# Varying a nanobody against a YhcH/YjgK/YiaL family protein

The target was a YhcH/YjgK/YiaL family protein from Mucilaginibacter.

Target sequence: MKHLITYKNIMLVILLSLTTAGVSAQQQEITAKSAKTWVKDRVWANGLKLKLNSSTNNVEFAKQYAANKAAWDKAFEFLRERNLEQIEPGKYPLDGDNVYAMITEGPSKEPENALWESHQNYIDLQYVIKGKEKIGVAPIESLMITKPYDPEKDFANYSGDGKYFTATPDEFFLFFPSDGHRPNIKVDGYDKVKKLVIKIKEIK

Starting nanobody, numbered sequentially along the chain: QLQLVESGGGLVQAGGSLRLSCTASGSIRIVGWFRQGPGKEREFVAYINWSGGSTYYADSVKGRFTISRDNAKNTLYLQMNSLKSEDTAVYYCAVKSKGNRKKQVWGKGTRVTVSS

Predicted structure:
């Protein structure tokens, strides 16, 4: 059954297997396999050339994109169409509070000052426009809480181990609420990093 | 409701050793030690993933402290060797259960004083 229908029918296939009257937005079950195929197919990209980092939670990406396609399309349009190398630091609303971008340029942190964090109300799209930084990634369930979730600031902090990546202009990262991330870690020789963070409202 | 009982704190001379224990009343997914020294924020010490036994240590304690577990007793240990005055703190056990992966439950703490 998984090969019967194209990737844009992932919602339709799951809906057919789980369909109930009156709950049309109740999405089909998205599996690790179907989500991996959907991400690899890049129909979500609409011409975006940047690579998606291998740490991506494919199931969460597929679910959130299906639930909020318009917001994701605006985020990817910004990433695809704006002249990011020339853009000034600042906050850029893309769709009010549903999607907004933040551009920063400044030094990275020494490792001892870089904290693990997560967000609950927003998904992070993180992209290094210029320079390099190191980013750690781990499920929050594998981390110990050091600072409980603050709903006003939309963050929590953690301690623990994870997998580390060197973030470069070749690829972008997605961090869902279940993803702990430890960004902004200094890479030797890169004293100044220009960085994009797009906040995409998480659909509960 | 998951509960934690710590023990093993006390007064020890620098260079000495102590072993802390923490017994949990329910299922464990990860469990660890934190400490809060005088005038300081609470800081991470070490944790263990319960099922696989993998461990992670803060840099300040690597090579001196060993975290371990006894699955049958549902008990976590912290062996603290080569103690320094900087290790003086209240030590807290903290756990994440299998049933509620977002919630972290804290023990009441056990005091360790390292005299010079």
């Amino acid at each position: 059954m998984k090969h019967l229908i194209t990737y844009k029918n992932i919602m339709l296939v799951i809906l057919l297997s789980l369909t109930t009257a009156g709950v049309s937005a109740q999405q089909q079950e998205i599996t690790a396999k179907s989500a991996k195929t959907w991400v690899k197919d890049r129909v979500w990209a609409n011409g975006l050339k940047l690579k998606l980092n291998s740490s991506t939670n494919n199931v969460e990406f597929a679910k959130q994109y299906a639930a909020n396609k318009a917001a994701w399309d605006k985020a990817f349009e910004f990433l695809r169409e704006r002249n990011l190398e020339q853009i000034e630091p600042g906050k850029y609303p893309l769709d009010g509070d549903n999607v907004y971008a933040m551009i920063t340029e400044g030094p990275s942190k020494e490792p001892e000052n870089a904290l693990w964090e997560s967000h609950q109300n927003y998904i992070d799209l993180q992209y290094v426009i210029k320079g390099k930084e190191k980013i750690g990634v781990a499920p929050i369930e594998s981390l110990m809480i050091t600072k409980p979730y603050d709903p006003e600031k939309d963050f929590a902090n953690y301690s623990g181990d994870g997998k580390y990546f060197t973030a470069t202009p070749d690829e972008f990262f997605l961090f869902f609420p279940s993803d702990g991330h430890r960004p902004n870690i200094k890479v030797d020789g890169y004293d100044k990093v220009k960085k994009l963070v797009i906040k995409i409202k998480e659909i509960k | 409701q998951l509960q934690l009982v710590e023990s093993g704190g006390g007064l020890v001379q620098a260079g000495g050793s102590l072993r802390l224990s923490c017994t949990a009343s329910g299922s464990i997914r990860i469990v660890g030690w934190f400490r809060q020294g005088p005038g300081k924020e609470r800081e991470f010490v070490a944790y263990i993933n319960w099922s696989g036994g993998s461990t992670y240590y803060a840099d300040s304690v690597k090579g001196r402290f060993t975290i371990s577990r006894d699955n049958a007793k549902n008990t976590l240990y912290l062996q603290m060797n080569s103690l320094k005055s900087e290790d003086t703190a209240v030590y807290y056990c903290a756990v994440k259960s299998k049933g509620n992966r977002k919630k972290q439950v804290w023990g009441k703490g056990t005091r360790v004083t390292v005299s010079s």

All structures and binding effects described here were computed, not measured in a laboratory.

## 1. Arg29Asp

The nanobody's Arg29 lay against the target's Glu141 and hydrogen-bonded to its backbone. Replacing it with aspartate was predicted to weaken binding greatly. The mutant could not be placed reliably on the target, perhaps because the new negative charge repelled that glutamate.

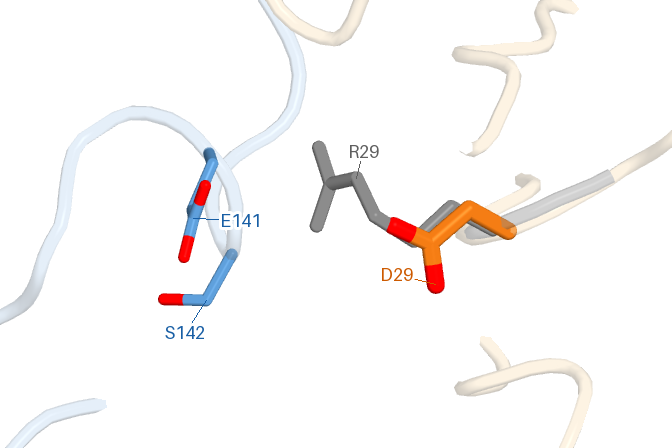
Arg29Asp laid onto the earlier pose, with the old side chain gray, the new one orange and target residues Glu141 and Ser142 blue. Here and below, any dashes link polar atoms that lie close in one sampled model; a bond that most other predictions lack is treated as absent in the text.

## 2. Tyr56Phe

This mutation removed the hydroxyl from Tyr56, which rested on the target's Gly160 and Asp161. The mutant was a far poorer predicted binder, with no dependable bound arrangement. The hydroxyl may have suited this polar loop, although it made no modelled hydrogen bond to the target that would explain the loss.

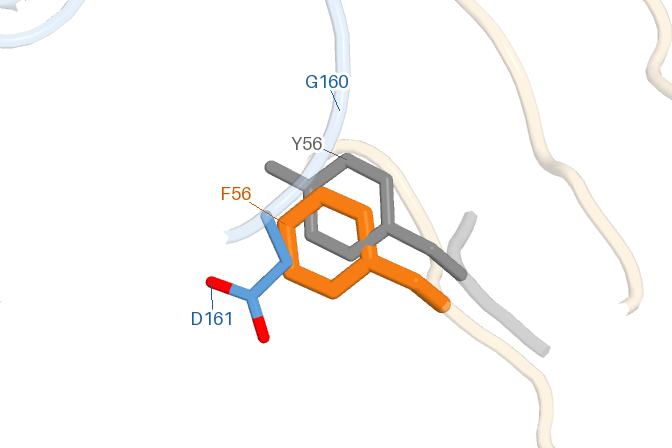
Tyr56Phe beside target residues Gly160 and Asp161.

## 3. Val31Ala + Arg101Leu

The nanobody's Val31 had no consistent contact with the target, while Arg101 formed a salt bridge with target Glu141. Changing both gave a better predicted binder, which became the best design so far.

Ala31 grazed target Met144, and Leu101 stayed against target Glu141 without the charge pairing. The nanobody's Arg29 also lost its hydrogen bond. These contacts did not explain the gain, and neither mutation could be credited alone.

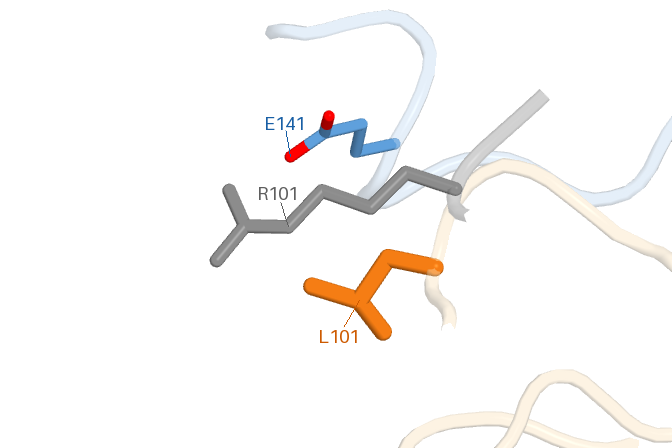
Arg101Leu beside target residue Glu141.

## 4. Tyr47Ala

Tyr47 covered the target's Met144 and Gly160 and hydrogen-bonded to the backbone of its Ser142. Trimming it to alanine was predicted to be harmful. Ala47 only brushed target Ser159, and new contacts from the nanobody's Asn49 and Lys96 apparently could not make up for the missing ring and hydroxyl.

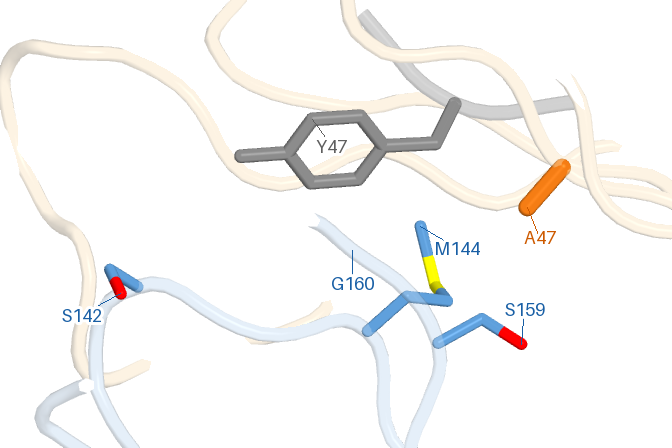
Tyr47Ala with target residues Ser142, Met144, Ser159 and Gly160.

## 5. Gly32Met

Gly32, which has no side chain, sat just within reach of Met144 on a target strand. With methionine there, the nanobody was expected to be a much weaker binder. No convincing complex emerged, which suggested too little room for a long side chain.

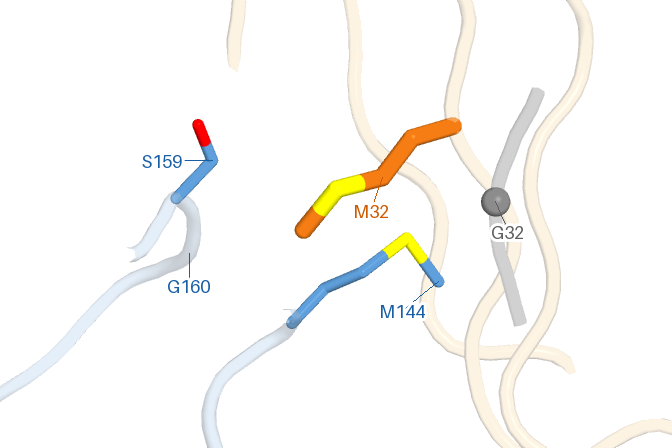
Gly32Met with target residues Met144, Ser159 and Gly160.

## 6. Ala94Met

Ala94 also made glancing contact with the target's Met144. Methionine here was predicted to be strongly deleterious, and the nanobody's placement became uncertain. The added bulk may have crowded the interface or disturbed the nanobody's own packing.

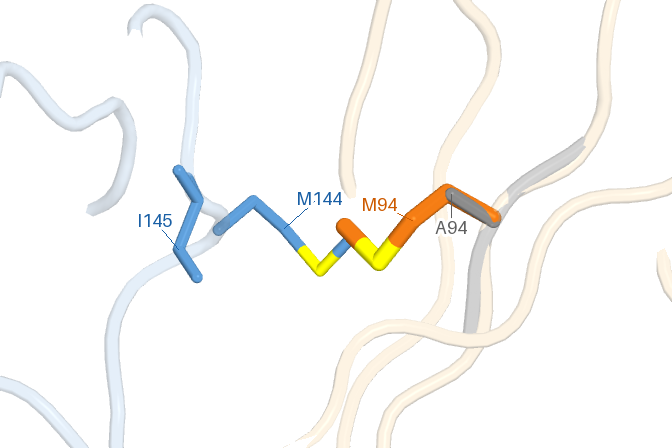
Ala94Met laid onto the earlier pose, with target residues Met144 and Ile145.

## 7. Leu101Lys

Leu101 leaned on Glu141 in a target loop. Lysine in its place was predicted to strengthen binding, and this mutant became the best design so far.

Lys101 only skimmed target Glu141 and Ser142. Elsewhere, the nanobody's Arg29 gained a hydrogen bond to the backbone of target Ser142, while its Lys96 lost one to target Ile140. A positive charge plausibly suited the nearby glutamate, but several contacts moved together, leaving the cause unclear.

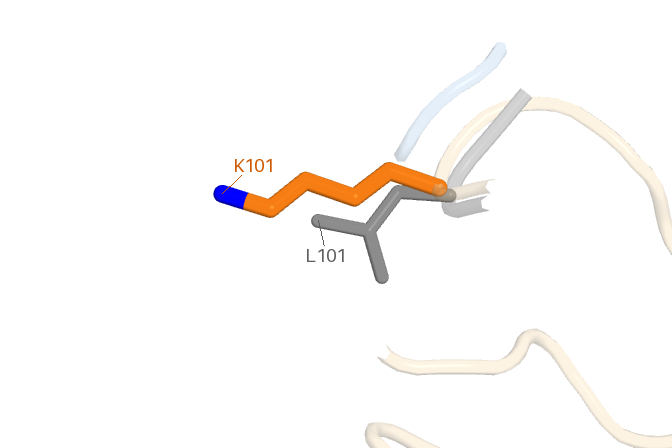
Leu101Lys, with the earlier nanobody laid onto the new pose and no target residue close enough to draw.

## 8. Ile30Glu

Ile30 nestled against the target's Leu143 and Met144. The glutamate mutant was a much poorer predicted binder and had no trustworthy position on the target. A carboxylate gives up favorable contacts with water when buried, and these hydrophobic neighbors probably offered little in return.

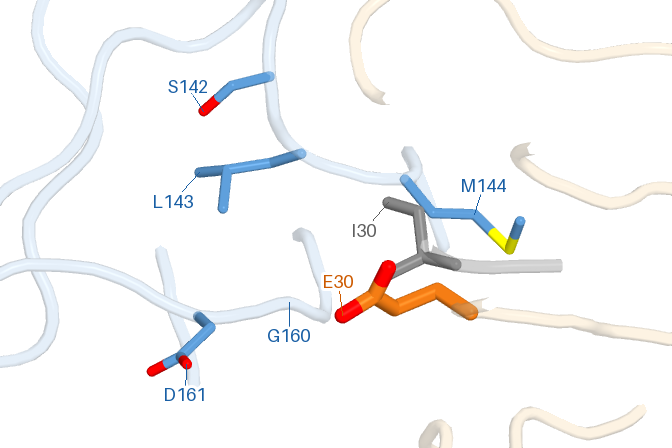
Ile30Glu with target residues Ser142, Leu143, Met144, Gly160 and Asp161.

## 9. Arg29Phe

By now, Arg29 was hydrogen-bonded to the backbone of target Ser142. Exchanging it for phenylalanine was predicted to be beneficial, so Phe29 joined Ala31 and Lys101 in the best design so far.

The ring made only faint contact with target Glu141 and Ser142. However, the nanobody's Ile30, Phe34 and Phe44 picked up contacts with target Ser142, Thr146 and Ser159, respectively, while its Tyr47 and Tyr56 lost some. The benefit may have come from this resettling of the interface.

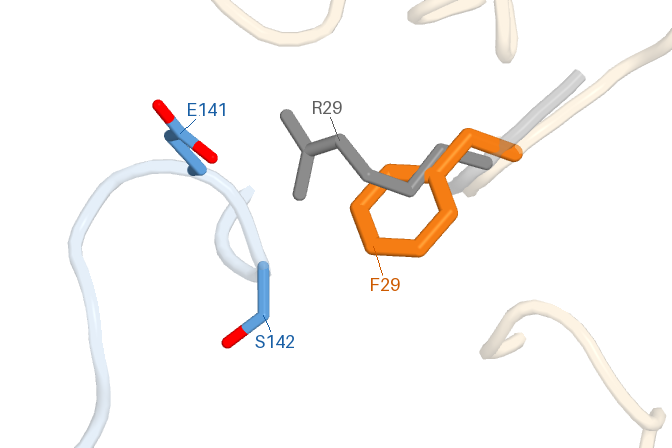
Arg29Phe near target Glu141 and Ser142, with the earlier nanobody laid onto the new pose.

## 10. Phe29Tyr

This mutation added a hydroxyl to Phe29, at the fringe of the target's Glu141 and Ser142. It was predicted to be neutral and was not kept. Tyr29 sat more fully against both residues, but the nanobody's Ser54 lost a hydrogen bond to target Asp161, so the effects may have cancelled.

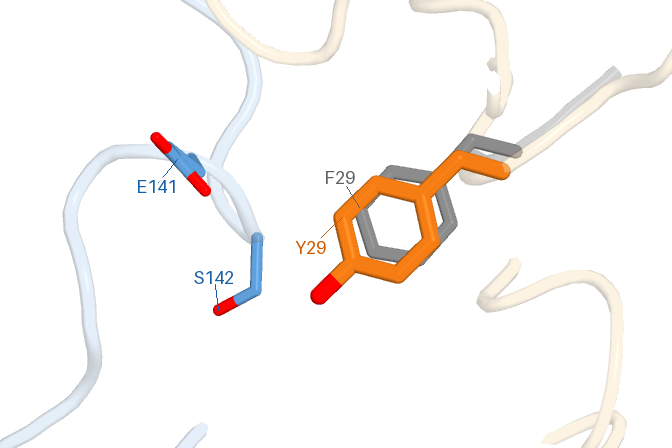
Phe29Tyr beside target residues Glu141 and Ser142.

## 11. Lys101Tyr

In the best design so far, Lys101 lay along the target's Glu141. Tyrosine was predicted to weaken binding sharply. Its ring reached both Ile140 and Glu141 on the target, while the nanobody's Lys102 lost contact with that glutamate. Taking positive charge away from an acidic residue may have contributed, as may the rigid ring's shape.

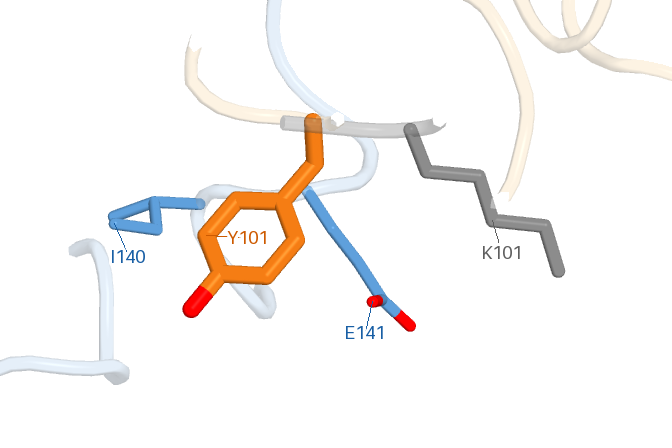
Lys101Tyr beside target residues Ile140 and Glu141.

## 12. Ile30Ala

Ile30 now spanned the target's Ser142, Leu143 and Met144. Shortening it to alanine was predicted to be very harmful. Ala30 kept only slight contact with target Ser142 and Met144, and the nanobody's Lys102 came away from target Glu141. A methyl group was probably too small to fill the space isoleucine had occupied.

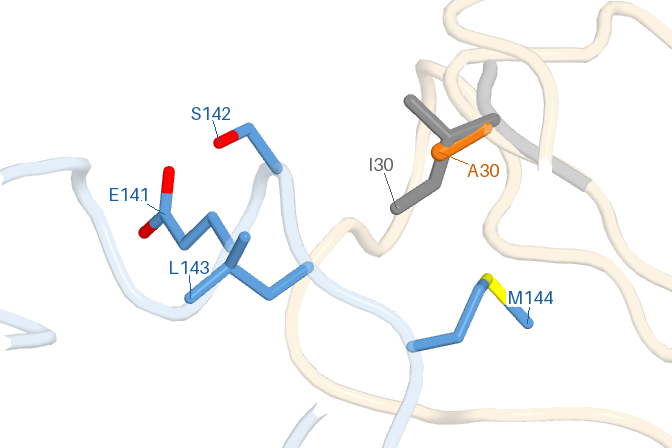
Ile30Ala with target residues Glu141, Ser142, Leu143 and Met144.

## 13. Phe29Tyr + Lys96Asn

Phe29 lightly touched the target's Glu141 and Ser142. Lys96 hydrogen-bonded to the target backbone at Ile140 and Leu143 and rested against its Ile145. The double mutant was expected to be a far weaker binder.

Tyr29 now grazed target Asp161, while Asn96 made only marginal contacts and neither hydrogen bond. Since Phe29Tyr alone had been predicted to be harmless, Lys96Asn was the likelier cause. Asparagine was presumably too short to reach the same backbone carbonyls.

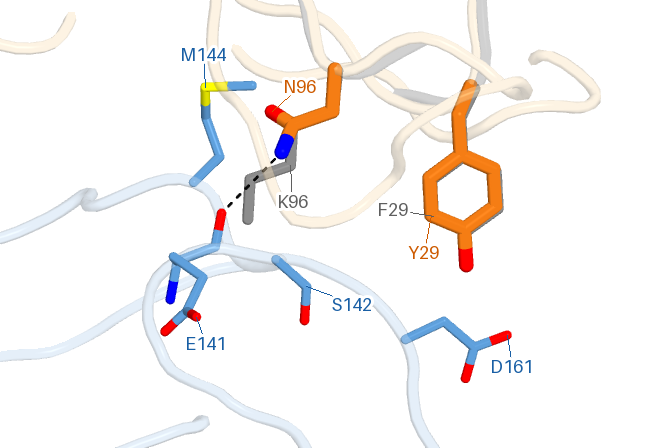
Phe29Tyr + Lys96Asn near target Glu141, Ser142, Met144 and Asp161, with the earlier nanobody laid onto the new pose.

## 14. Gln104Met

Gln104 lay across the target strand at Met144 and Ile145, hydrogen-bonding to the backbone of the latter. Methionine made the nanobody a far poorer predicted binder, without a well-defined docking position. The two side chains are similar in size, so losing the amide and its hydrogen bond was the likely problem.

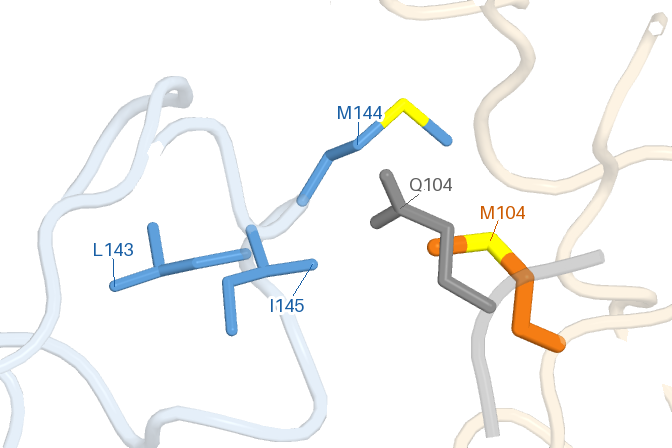
Gln104Met with target residues Leu143, Met144 and Ile145.

## 15. Ile30Tyr + Lys101Gln

Ile30 contacted the target from Ser142 to Met144, and Lys101 met target Glu141. Together, these mutations were predicted to be highly deleterious.

Tyr30 instead lay against target Gly160 and hydrogen-bonded to the backbone of target Asp161. Gln101 scarcely reached target Glu141 and Ser142, and the nanobody's Tyr47 lost its hydrogen bond. The redirected packing, the lost charge or both could have been responsible.

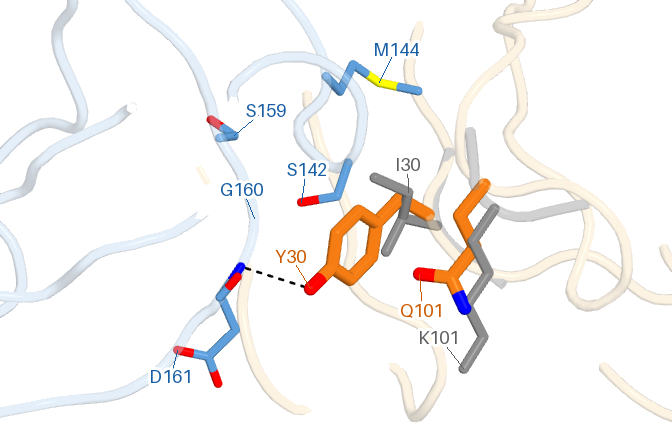
Ile30Tyr + Lys101Gln near target Ser142, Met144 and Ser159 to Asp161, with the earlier nanobody laid onto the new pose.

## 16. Gly32Tyr

Here an aromatic residue replaced Gly32, at the edge of the target's Met144. Predicted binding weakened severely, and no credible bound arrangement was found. As with methionine at this position, a lack of space was the simplest interpretation.

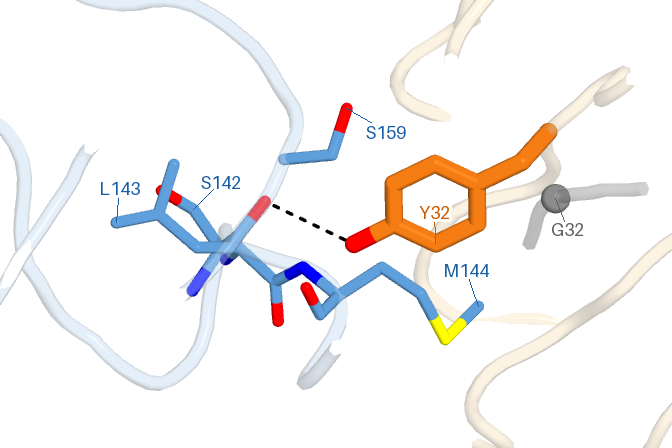
Gly32Tyr with target residues Ser142, Leu143, Met144 and Ser159.

## 17. Ile30Asn

Asparagine offered a polar side chain of roughly similar size where Ile30 met the target's Ser142, Leu143 and Met144. The result was expected to be a much weaker binder.

The nanobody shifted on the target, with Asn30 hydrogen-bonding to target Asp161. Its Phe34 and Phe44 lost contacts, and its Tyr47 lost the bond to target Ser142. New contacts apparently could not replace the hydrophobic fit of isoleucine.

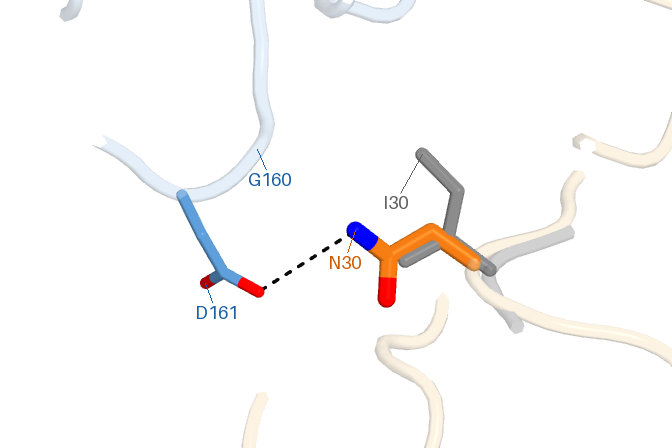
Ile30Asn near target Gly160 and Asp161, with the earlier nanobody laid onto the new pose.

## The final design and what this target wants

The best design overall was mutant 9, which carried Arg29Phe + Val31Ala + Arg101Lys relative to the start. It was a far better predicted binder than the starting nanobody, and its interface was modelled with confidence.

Final sequence: QLQLVESGGGLVQAGGSLRLSCTASGSIFIAGWFRQGPGKEREFVAYINWSGGSTYYADSVKGRFTISRDNAKNTLYLQMNSLKSEDTAVYYCAVKSKGNKKKQVWGKGTRVTVSS

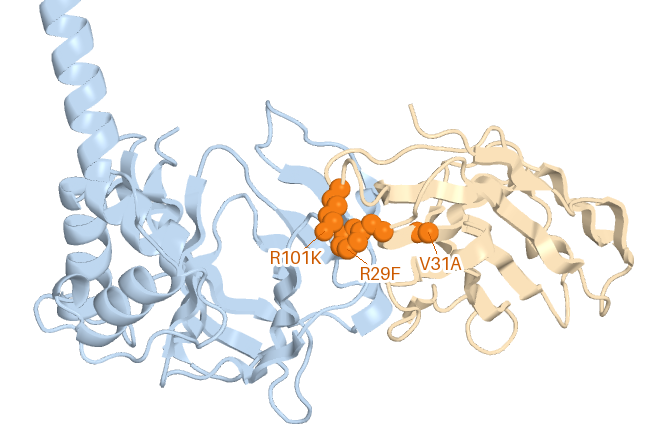
The final complex, with the target pale blue, the nanobody pale orange and side chains that differ from the start as orange spheres.

The predictions favored hydrophobic cover around the target's Met144, supplied by the nanobody's Ile30, Phe34 and Tyr47. Isoleucine at position 30 outperformed smaller, polar and acidic replacements. Tyrosine was preferred to alanine at position 47 and to phenylalanine at position 56, both near target Gly160.

They also favored side chains able to hydrogen-bond to the target backbone between Ile140 and Ile145, namely the nanobody's Tyr47, Lys96 and Gln104. Near target Glu141, the preferred nanobody residues were phenylalanine or tyrosine at position 29 and lysine at position 101.

The predictions argued against acidic residues at nanobody positions 29 and 30, tyrosine at 101, and bulky replacements for Gly32 or Ala94, whose small size probably left room for the target's Met144.